# Nanobody substitutions against 2-amino-4-hydroxy-6-hydroxymethyldihydropteridine pyrophosphokinase

An arginine at the end of a helix marks this site on 2-amino-4-hydroxy-6-hydroxymethyldihydropteridine pyrophosphokinase, an enzyme of folate synthesis. Beside it lie a loop that begins with phenylalanine and an alanine-rich helix. All structures and binding outcomes here were computed, not measured.

Target sequence: MTLAYVALGSNLEQPQQQVRAALAALGHLDGATLLRHSSLYRTAPVGYADQPDFINAVALLDTELPPLRLLDALLALEQRFGRQRSFRNAPRVLDLDLLYYDGVFLEEPRLILPHPRMRERAFVMVPLAEIAAGATLPGVGDIAALAADLAGSGVARLDDESNPNKQEQA

Starting nanobody: QVQLQESGGGLVQAGGSLRLSCAASGSILSSYFMGWYRQAPGKQRELVAVIFDDYTNYADSVKGRFTISRDNAKNTVYLQMDSLRPEDTAVYYCNADSVRDPDDDYWGQGTQVTVSS

A model of the two together, with the target as the first chain:
């Protein structure tokens, strides 16, 4: 069993409902257990004046799946959320990104771990710090410090009474 | 084995309303995408609505007229159909599609909805 962090994002049609449902679905994956997750966060889109805000979160999984199998499960789950809208060229309504897999550095065409751009993304690092503030992740760095450097980047925590981490205890 | 039983179909005038129910054996609503599909004669089965946790989605042809909902205590999913049109005439099927195992999905036997003009 190995720890992995997953980022969730949505900005289409009911994005808060989609992210909450995706978190619930992560708890039902075969070969993985959802240990905890961040609050939902609202992020203003960059460079697209009329784009809706994103809803983002980060989840911590305990998994027996190898990294590429976990990636397959996440991709299949994304498709389940989008398949009912259209069968052709539909934009994805949910994004799930594998960020980090403990003890693994991977550089494959389908997957690079740790995620190569997570350190520069406030919509990843701020939610991640909520559930991993005391961590220094090999290949990524000090999570609290990285998130603090990105503070003020338009990422706002949403209050969610159902979130088990809202007291910043994980 | 999961069993799904639809009810609530029937004959209704255009502009009218019906509520379909899908009762499921066992407590599966939290771990299955629950959906309603329909099939008109000579047509392929098409998605009408889907629900999982807080997520709902609808076919464009029914948005604003149909509402999917669930009652976890009764292990039942509903389809409220308002402002019905003759083109909504079809057999409506309940579907349960497992998050855990993509080969683990189930269909009900269907209930006929007929909308007269």
């Amino acid at each position: 069993m190995t720890l992995a962090y997953v980022a969730l994002g949505s900005n289409l049609e009911q994005p808060q409902q989609q992210v909450r449902a995706a978190l619930a679905a992560l708890g039902h994956l075969d070969g993985a257990t959802l240990l905890r997750h961040s609050s939902l966060y609202r992020t203003a889109p960059v460079g697209y004046a009329d784009q809706p805000d994103f809803i983002n979160a980060v989840a911590l999984l305990d998994t027996e799946l190898p990294p590429l199998r976990l990636l397959d499960a996440l991709l299949a789950l994304e498709q389940r959320f989008g398949r009912q809208r259209s069968f052709r060229n539909a934009p994805r309504v949910l994004d799930l990104d594998l960020l980090y897999y403990d003890g693994v550095f991977l550089e494959e065409p389908r997957l690079i771990l740790p995620h190569p751009r997570m350190r520069e993304r406030a919509f990843v690092m701020v939610p991640l710090a909520e559930i991993a503030a005391g961590a220094t992740l090999p290949g990524v760095g000090d999570i609290a410090a990285l998130a603090a450097d990105l503070a003020g980047s338009g990422v706002a925590r949403l209050d969610d009474e159902s979130n088990p981490n809202k007291q910043e205890q994980a | 084995q999961v069993q799904l039983q639809e009810s609530g179909g029937g004959l209704v005038q255009a502009g009218g309303s019906l509520r379909l129910s899908c009762a499921a054996s066992g407590s599966i609503l939290s771990s299955y995408f629950m959906g309603w599909y329909r099939q008109a004669p000579g047509k392929q089965r098409e998605l009408v609505a889907v629900i999982f946790d807080d997520y709902t989605n609808y076919a464009d042809s029914v948005k604003g007229r149909f509402t999917i909902s669930r009652d976890n205590a009764k292990n039942t999913v509903y389809l409220q159909m308002d402002s019905l049109r003759p083109e909504d005439t079809a057999v409506y099927y309940c579907n349960a599609d497992s998050v855990r195992d993509p080969d683990d999905d189930y269909w009900g036997q269907g209930t006929q909805v007929t909308v007269s003009s």

Each candidate was built on the best design so far, called the template. Substitutions are always in the nanobody, which is numbered sequentially rather than by an antibody scheme.

## Candidate 1

Given Asp53 to Gln, Tyr55 to Met and Arg100 to Gln, the model expected greatly diminished binding. In CDR2, Asp53 had rested on target Ala21 and Ala24, and Tyr55 on target Gln18 and Phe81, hydrogen-bonding to the latter's backbone. In CDR3, Arg100 had formed a salt bridge with target Asp30. No reliable pose emerged, so the loss could not be traced to one substitution.

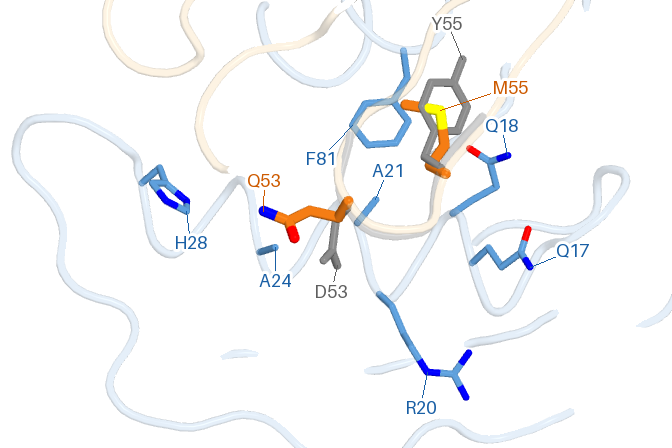
Tyr55 to Met and Asp53 to Gln near target Ala21, Ala24 and Phe81, with old side chains gray, new ones orange and target residues blue. Dashes in these pictures mark polar contacts in a single prediction; the text counts only contacts that most of the models share.

## Candidate 2

Phe33 to Leu, Asp54 to Thr and Asp97 to Gln pushed predicted binding sharply downward. Phe33 in CDR1 had lain against target Arg80 and Phe81, Asp54 had met target Gln17, and Asp97 had formed salt bridges with target Arg80 and Arg83. The complex was too uncertain to interpret, but losing the ring or the negative charge may have mattered.

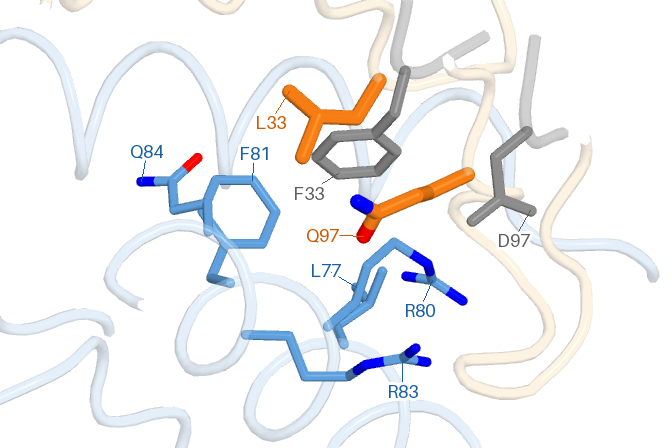
Phe33 to Leu and Asp97 to Gln beside target Arg80, Phe81 and Arg83.

## Candidate 3

One would expect the Tyr55 to Trp variant to bind more tightly than the template. Tryptophan gave up the hydrogen bond to the backbone of target Phe81, but kept the packing on target Gln18 and Phe81 and reached Gln17 too. The broader ring probably covered enough extra surface to compensate. This candidate became the template.

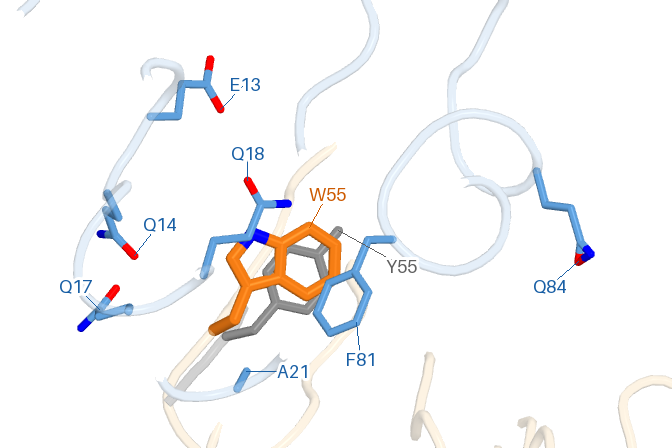
Tyr55 to Trp among target Gln17, Gln18 and Phe81.

## Candidate 4

Introduced into the template, Asp54 to Ser and Thr56 to Ile produced essentially no net change in predicted binding. Serine grazed target Gln17, as aspartate had, and also Arg20. Isoleucine, like threonine, only brushed target Gln14. Nanobody Val50 and Asn57 gained contacts with target Gln84, without evident benefit, and the template was kept.

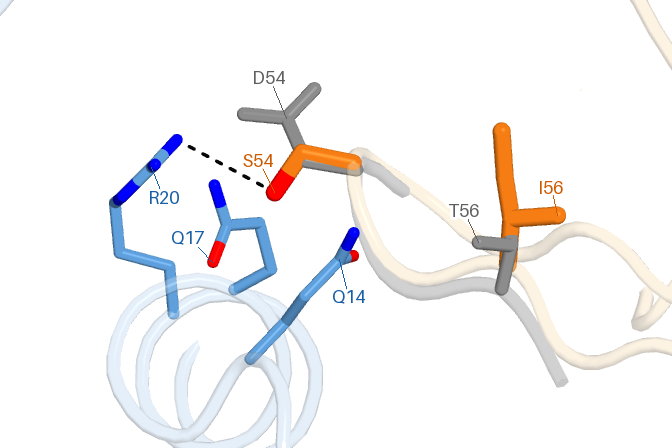
Asp54 to Ser and Thr56 to Ile near target Gln14, Gln17 and Arg20.

## Candidate 5

Val50 to Gln with Asp54 to Val likely made a better binder than the template. In CDR2, Gln50 lightly touched target Arg83, where valine had made no lasting contact. Val54 packed against target Gln17 and Arg20, whereas aspartate had only skimmed Gln17. Valine may have suited the nonpolar stems of those side chains, although neither substitution was tested alone. Both were carried forward.

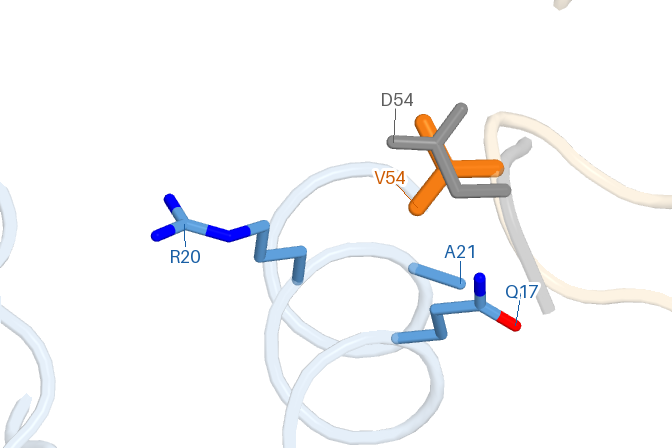
Asp54 to Val beside target Gln17, Arg20 and Ala21.

## Candidate 6

Given Ser31 to Glu and Phe33 to Tyr, the model expected much weaker binding. These CDR1 residues had packed on the target, Ser31 against His28 and Phe33 against Leu77, Arg80 and Phe81. The candidate could not be placed with confidence. A hydroxyl may have fitted poorly in that largely nonpolar patch, or glutamate may have crowded the histidine.

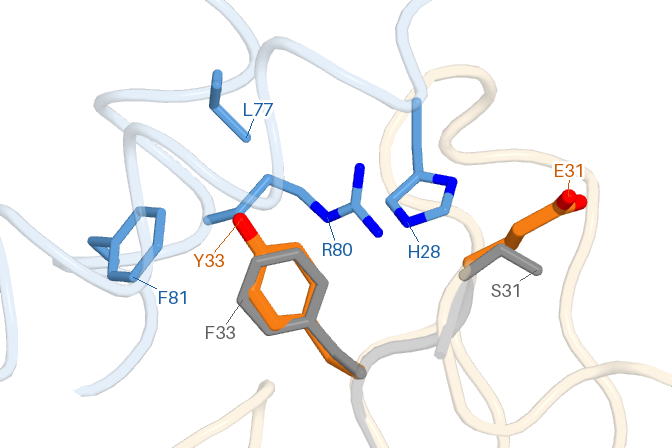
Phe33 to Tyr and Ser31 to Glu, laid onto the earlier design's pose, near target His28, Leu77, Arg80 and Phe81.

## Candidate 7

Trp55 to Tyr and Asp101 to Arg left predicted binding about where it was. Tyrosine kept the packing on target Gln18 and Phe81 and hydrogen-bonded to the backbone of Gly82. Arg101 in CDR3 just reached target Arg80, where aspartate had lacked a steady partner. Nanobody Gln50 gained a hydrogen bond to the Arg80 backbone and Pro102 met target Ala76, while Asp97 lost its backbone bond to Arg80. These changes seemingly balanced, and the template stayed.

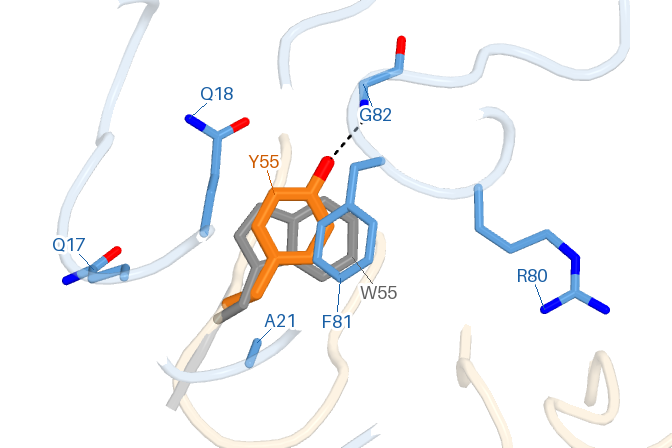
Trp55 to Tyr beside target Gln18, Phe81 and Gly82.

## Candidate 8

One would expect the variant with Phe33 to Trp, Asp97 to Gln and Arg100 to His to bind far more weakly than the template. It enlarged the ring facing target Leu77, Arg80 and Phe81, and removed the charges that had paired with target Arg80, Arg83 and Asp30. No dependable pose remained to separate these effects.

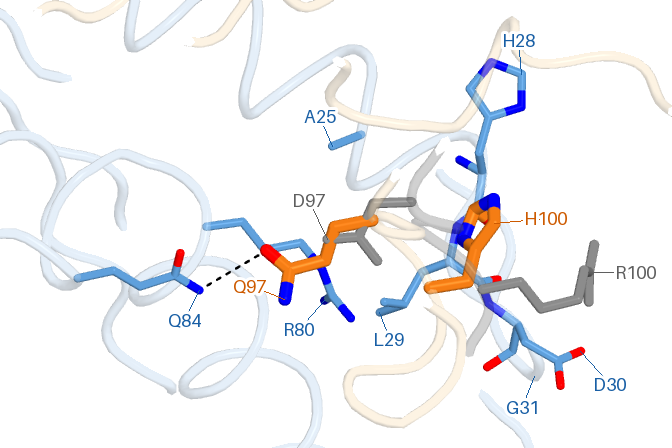
Arg100 to His and Asp97 to Gln near target His28, Asp30 and Arg80.

## Candidate 9

Introduced into the template, Ser31 to Arg and Phe33 to His produced a large loss in predicted binding. A long, charged side chain replaced the serine at target His28, and a polar ring replaced the phenyl at target Leu77, Arg80 and Phe81. The pose was unresolved. As in candidate 6, bulk at position 31 or polarity at 33 could have been responsible.

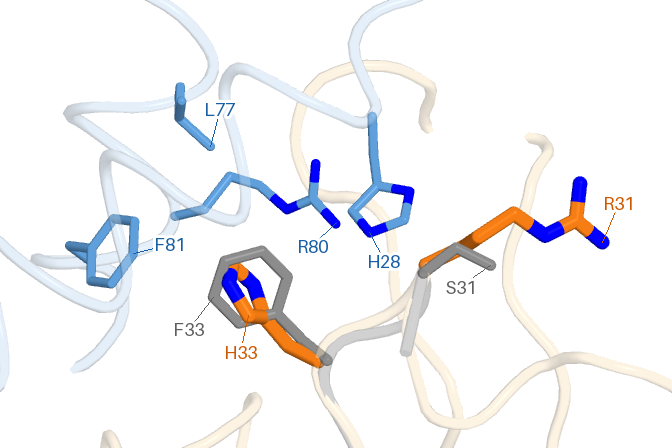
Phe33 to His and Ser31 to Arg, laid onto the earlier design's pose, near target His28, Leu77, Arg80 and Phe81.

## Candidate 10

Ser31 to Thr was likely on par with the template. Threonine sat against target His28 as serine had, suggesting room for an extra methyl group. Nanobody Arg100 lost its salt bridge to target Asp30 at no apparent cost. The substitution was not retained.

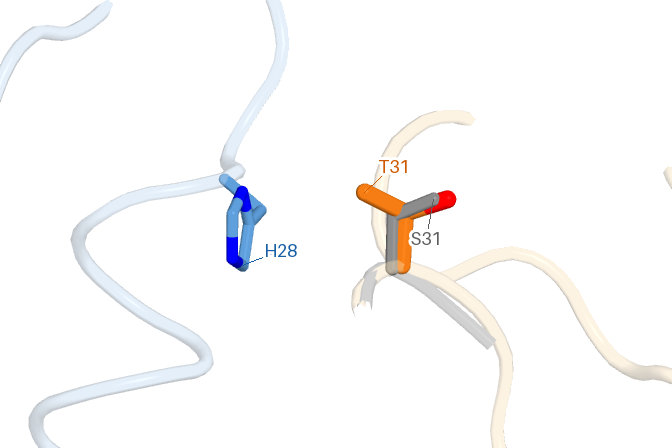
Ser31 to Thr against target His28.

## Candidate 11

Given Asp53 to Gly and Trp55 to Tyr, the model expected diminished binding. Glycine lost the packing on target Ala21 and Ala24. Tyr55 touched target Ala21 as well as Gln18 and Phe81, and bonded to the Gly82 backbone. Nanobody Tyr37 and Gln50 gained hydrogen bonds to target Arg83 and Arg80 respectively, while Asp97 lost its backbone bond to Arg80. Since candidate 7 had tolerated tyrosine, glycine was the likelier cause.

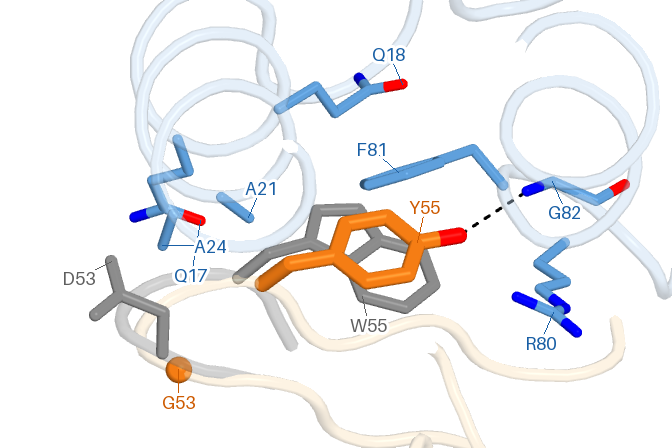
Trp55 to Tyr and Asp53 to Gly near target Ala21, Ala24, Phe81 and Gly82.

## Candidate 12

Pro102 to Tyr pushed predicted binding downward. Tyrosine packed on target Ala76 and Arg80, which proline had only brushed, and nanobody Asp97 lost its backbone bond to Arg80. Candidate 7 had shed that bond without a net penalty, so the contacts did not fully explain the result. Proline's rigidity may have helped shape CDR3.

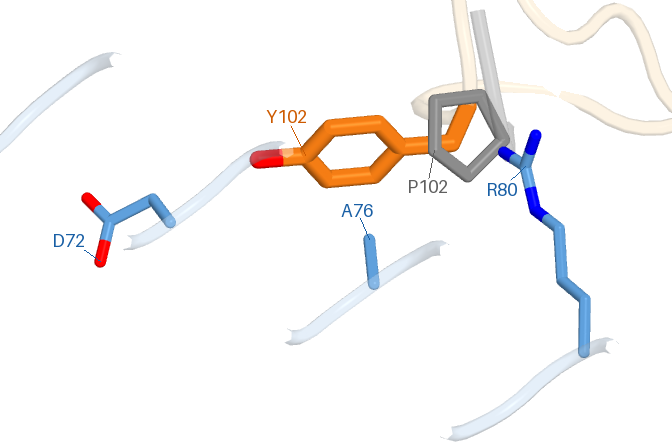
Pro102 to Tyr beside target Asp72, Ala76 and Arg80.

## Candidate 13

One would expect the Asp53 to Gly variant to bind far more weakly than the template. No trustworthy pose was found, and this time the substitution stood alone. Aspartate had covered target Ala21 and Ala24, which offer no charge to pair with, so glycine probably left a gap or loosened CDR2. Why candidate 11 suffered less was unclear.

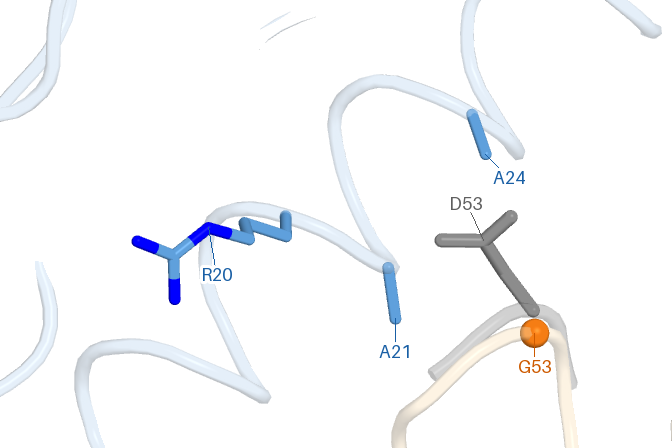
Asp53 to Gly facing target Arg20, Ala21 and Ala24.

## Candidate 14

Introduced into the template, Trp55 to Tyr, Thr56 to Arg and Tyr58 to Leu produced a gain in predicted binding. Tyr55 kept the packing on target Gln18 and Phe81 and bonded to the Gly82 backbone. Arg56 hydrogen-bonded through its own backbone to target Gln14, which threonine had scarcely touched. Position 58 had no steady contact before or after. Framework Leu47 settled against target Arg83, while Asp97 lost its backbone bond to target Arg80.

CDR2 may have seated better as a whole, but no single substitution could be credited. All three entered the template.

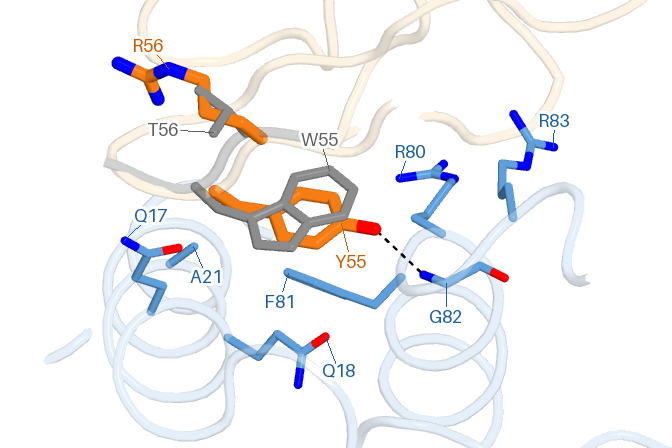
Trp55 to Tyr and Thr56 to Arg near target Gln18, Phe81, Gly82 and Arg83.

## Candidate 15

Ser31 to Asn, Phe52 to Leu and Ser98 to Ala likely made a much poorer binder than the template. Ser31 had touched target His28, Phe52 in CDR2 had spanned target Ala21, Ala24 and Ala25, and the Ser98 backbone had bonded to target Arg80. The model found no convincing pose. Alanine keeps the same backbone groups, so suspicion fell more on the other substitutions.

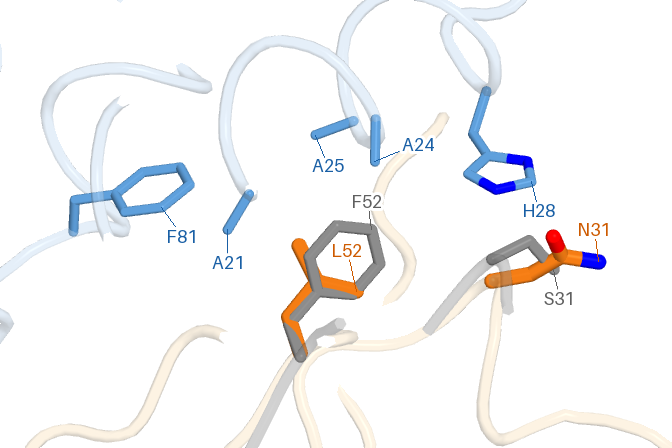
Phe52 to Leu and Ser31 to Asn near target Ala21, Ala24, Ala25 and His28.

## Candidate 16

Given Gln50 to Asp, Tyr55 to Ile and Pro102 to Gln, the model expected greatly diminished binding. Gln50 had grazed target Arg80 and Arg83, and Pro102 had grazed target Ala76 and Arg80. Isoleucine lacked the ring and hydroxyl that Tyr55 had presented to target Gln18, Phe81 and Gly82. That made it a plausible cause, though the pose was too uncertain to check.

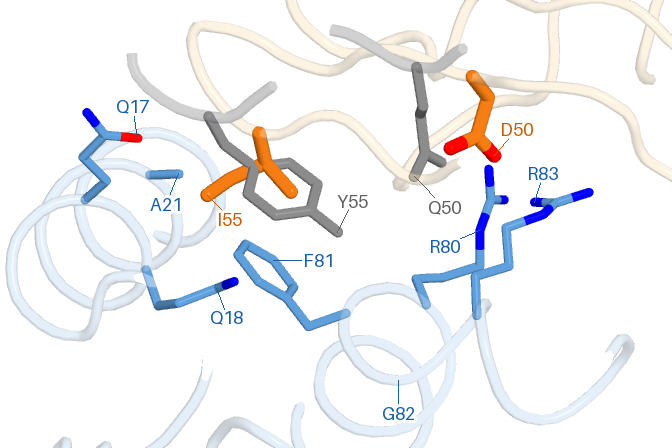
Tyr55 to Ile and Gln50 to Asp near target Gln18, Phe81, Gly82 and Arg83.

## Candidate 17

On the current template, Ser31 to Thr hardly moved predicted binding. Threonine again preserved serine's packing on target His28, suggesting that either small hydroxyl side chain suited the position. Serine was kept.

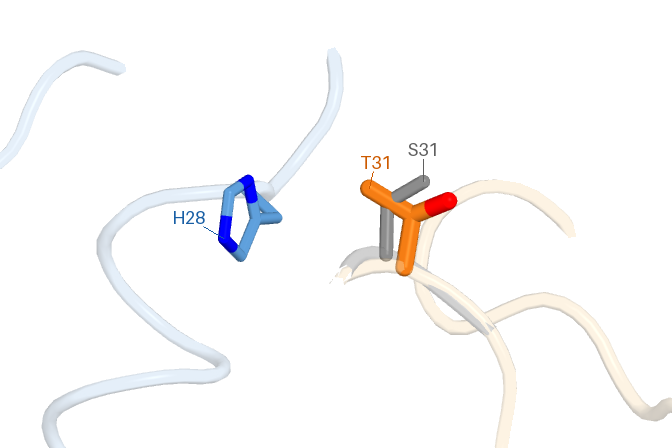
Ser31 to Thr next to target His28.

## Candidate 18

One would expect the variant with Phe52 to Leu and Arg100 to Leu to bind far more weakly than the template. Phe52 had covered target Ala21, Ala24 and Ala25, while Arg100 now only packed on target Asp30. No credible pose emerged. Leu52 was shared with candidate 15, hinting that the alanine patch needed a broad, flat ring, but it was never tested alone.

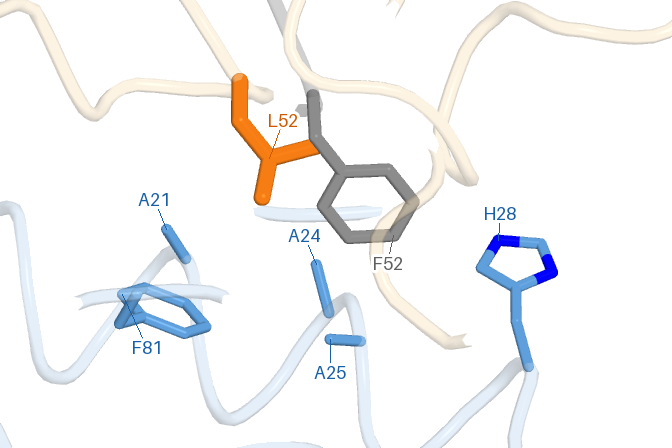
Phe52 to Leu over target Ala21, Ala24 and Ala25.

## What the target wants

Candidate 14 was the best overall, with predicted binding far better than the start's and a moderately confident interface. It carried Val50 to Gln, Asp54 to Val, Thr56 to Arg and Tyr58 to Leu, with position 55 back at tyrosine.

Final nanobody: QVQLQESGGGLVQAGGSLRLSCAASGSILSSYFMGWYRQAPGKQRELVAQIFDVYRNLADSVKGRFTISRDNAKNTVYLQMDSLRPEDTAVYYCNADSVRDPDDDYWGQGTQVTVSS

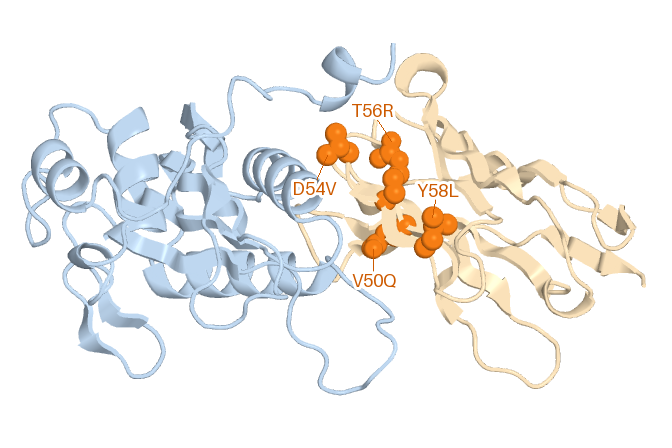
The final complex, with the target pale blue, the nanobody pale orange and side chains that differ from the start as orange spheres.

The predictions favored an aromatic core: nanobody Phe33 against target Leu77, Arg80 and Phe81, Phe52 across the target's helical alanines, and Tyr or Trp at 55 against target Gln18 and Phe81. They also favored keeping Asp97 opposite target Arg80 and Arg83. Every candidate that replaced Phe33, Phe52 or Asp97, or made 55 nonaromatic, fared far worse, though always with other substitutions present.

Around this core, the predictions favored nanobody Asp53 on target Ala21 and Ala24, Ser or Thr at 31 beside target His28, and Val54 on target Gln17. Gln50, Arg56 and Leu58 were supported only in combination. Arg100 looked worth keeping near target Asp30, although its salt bridge appeared dispensable. The clearest substitutions to avoid were glycine at 53 and tyrosine at 102, each of which lowered predicted binding on its own.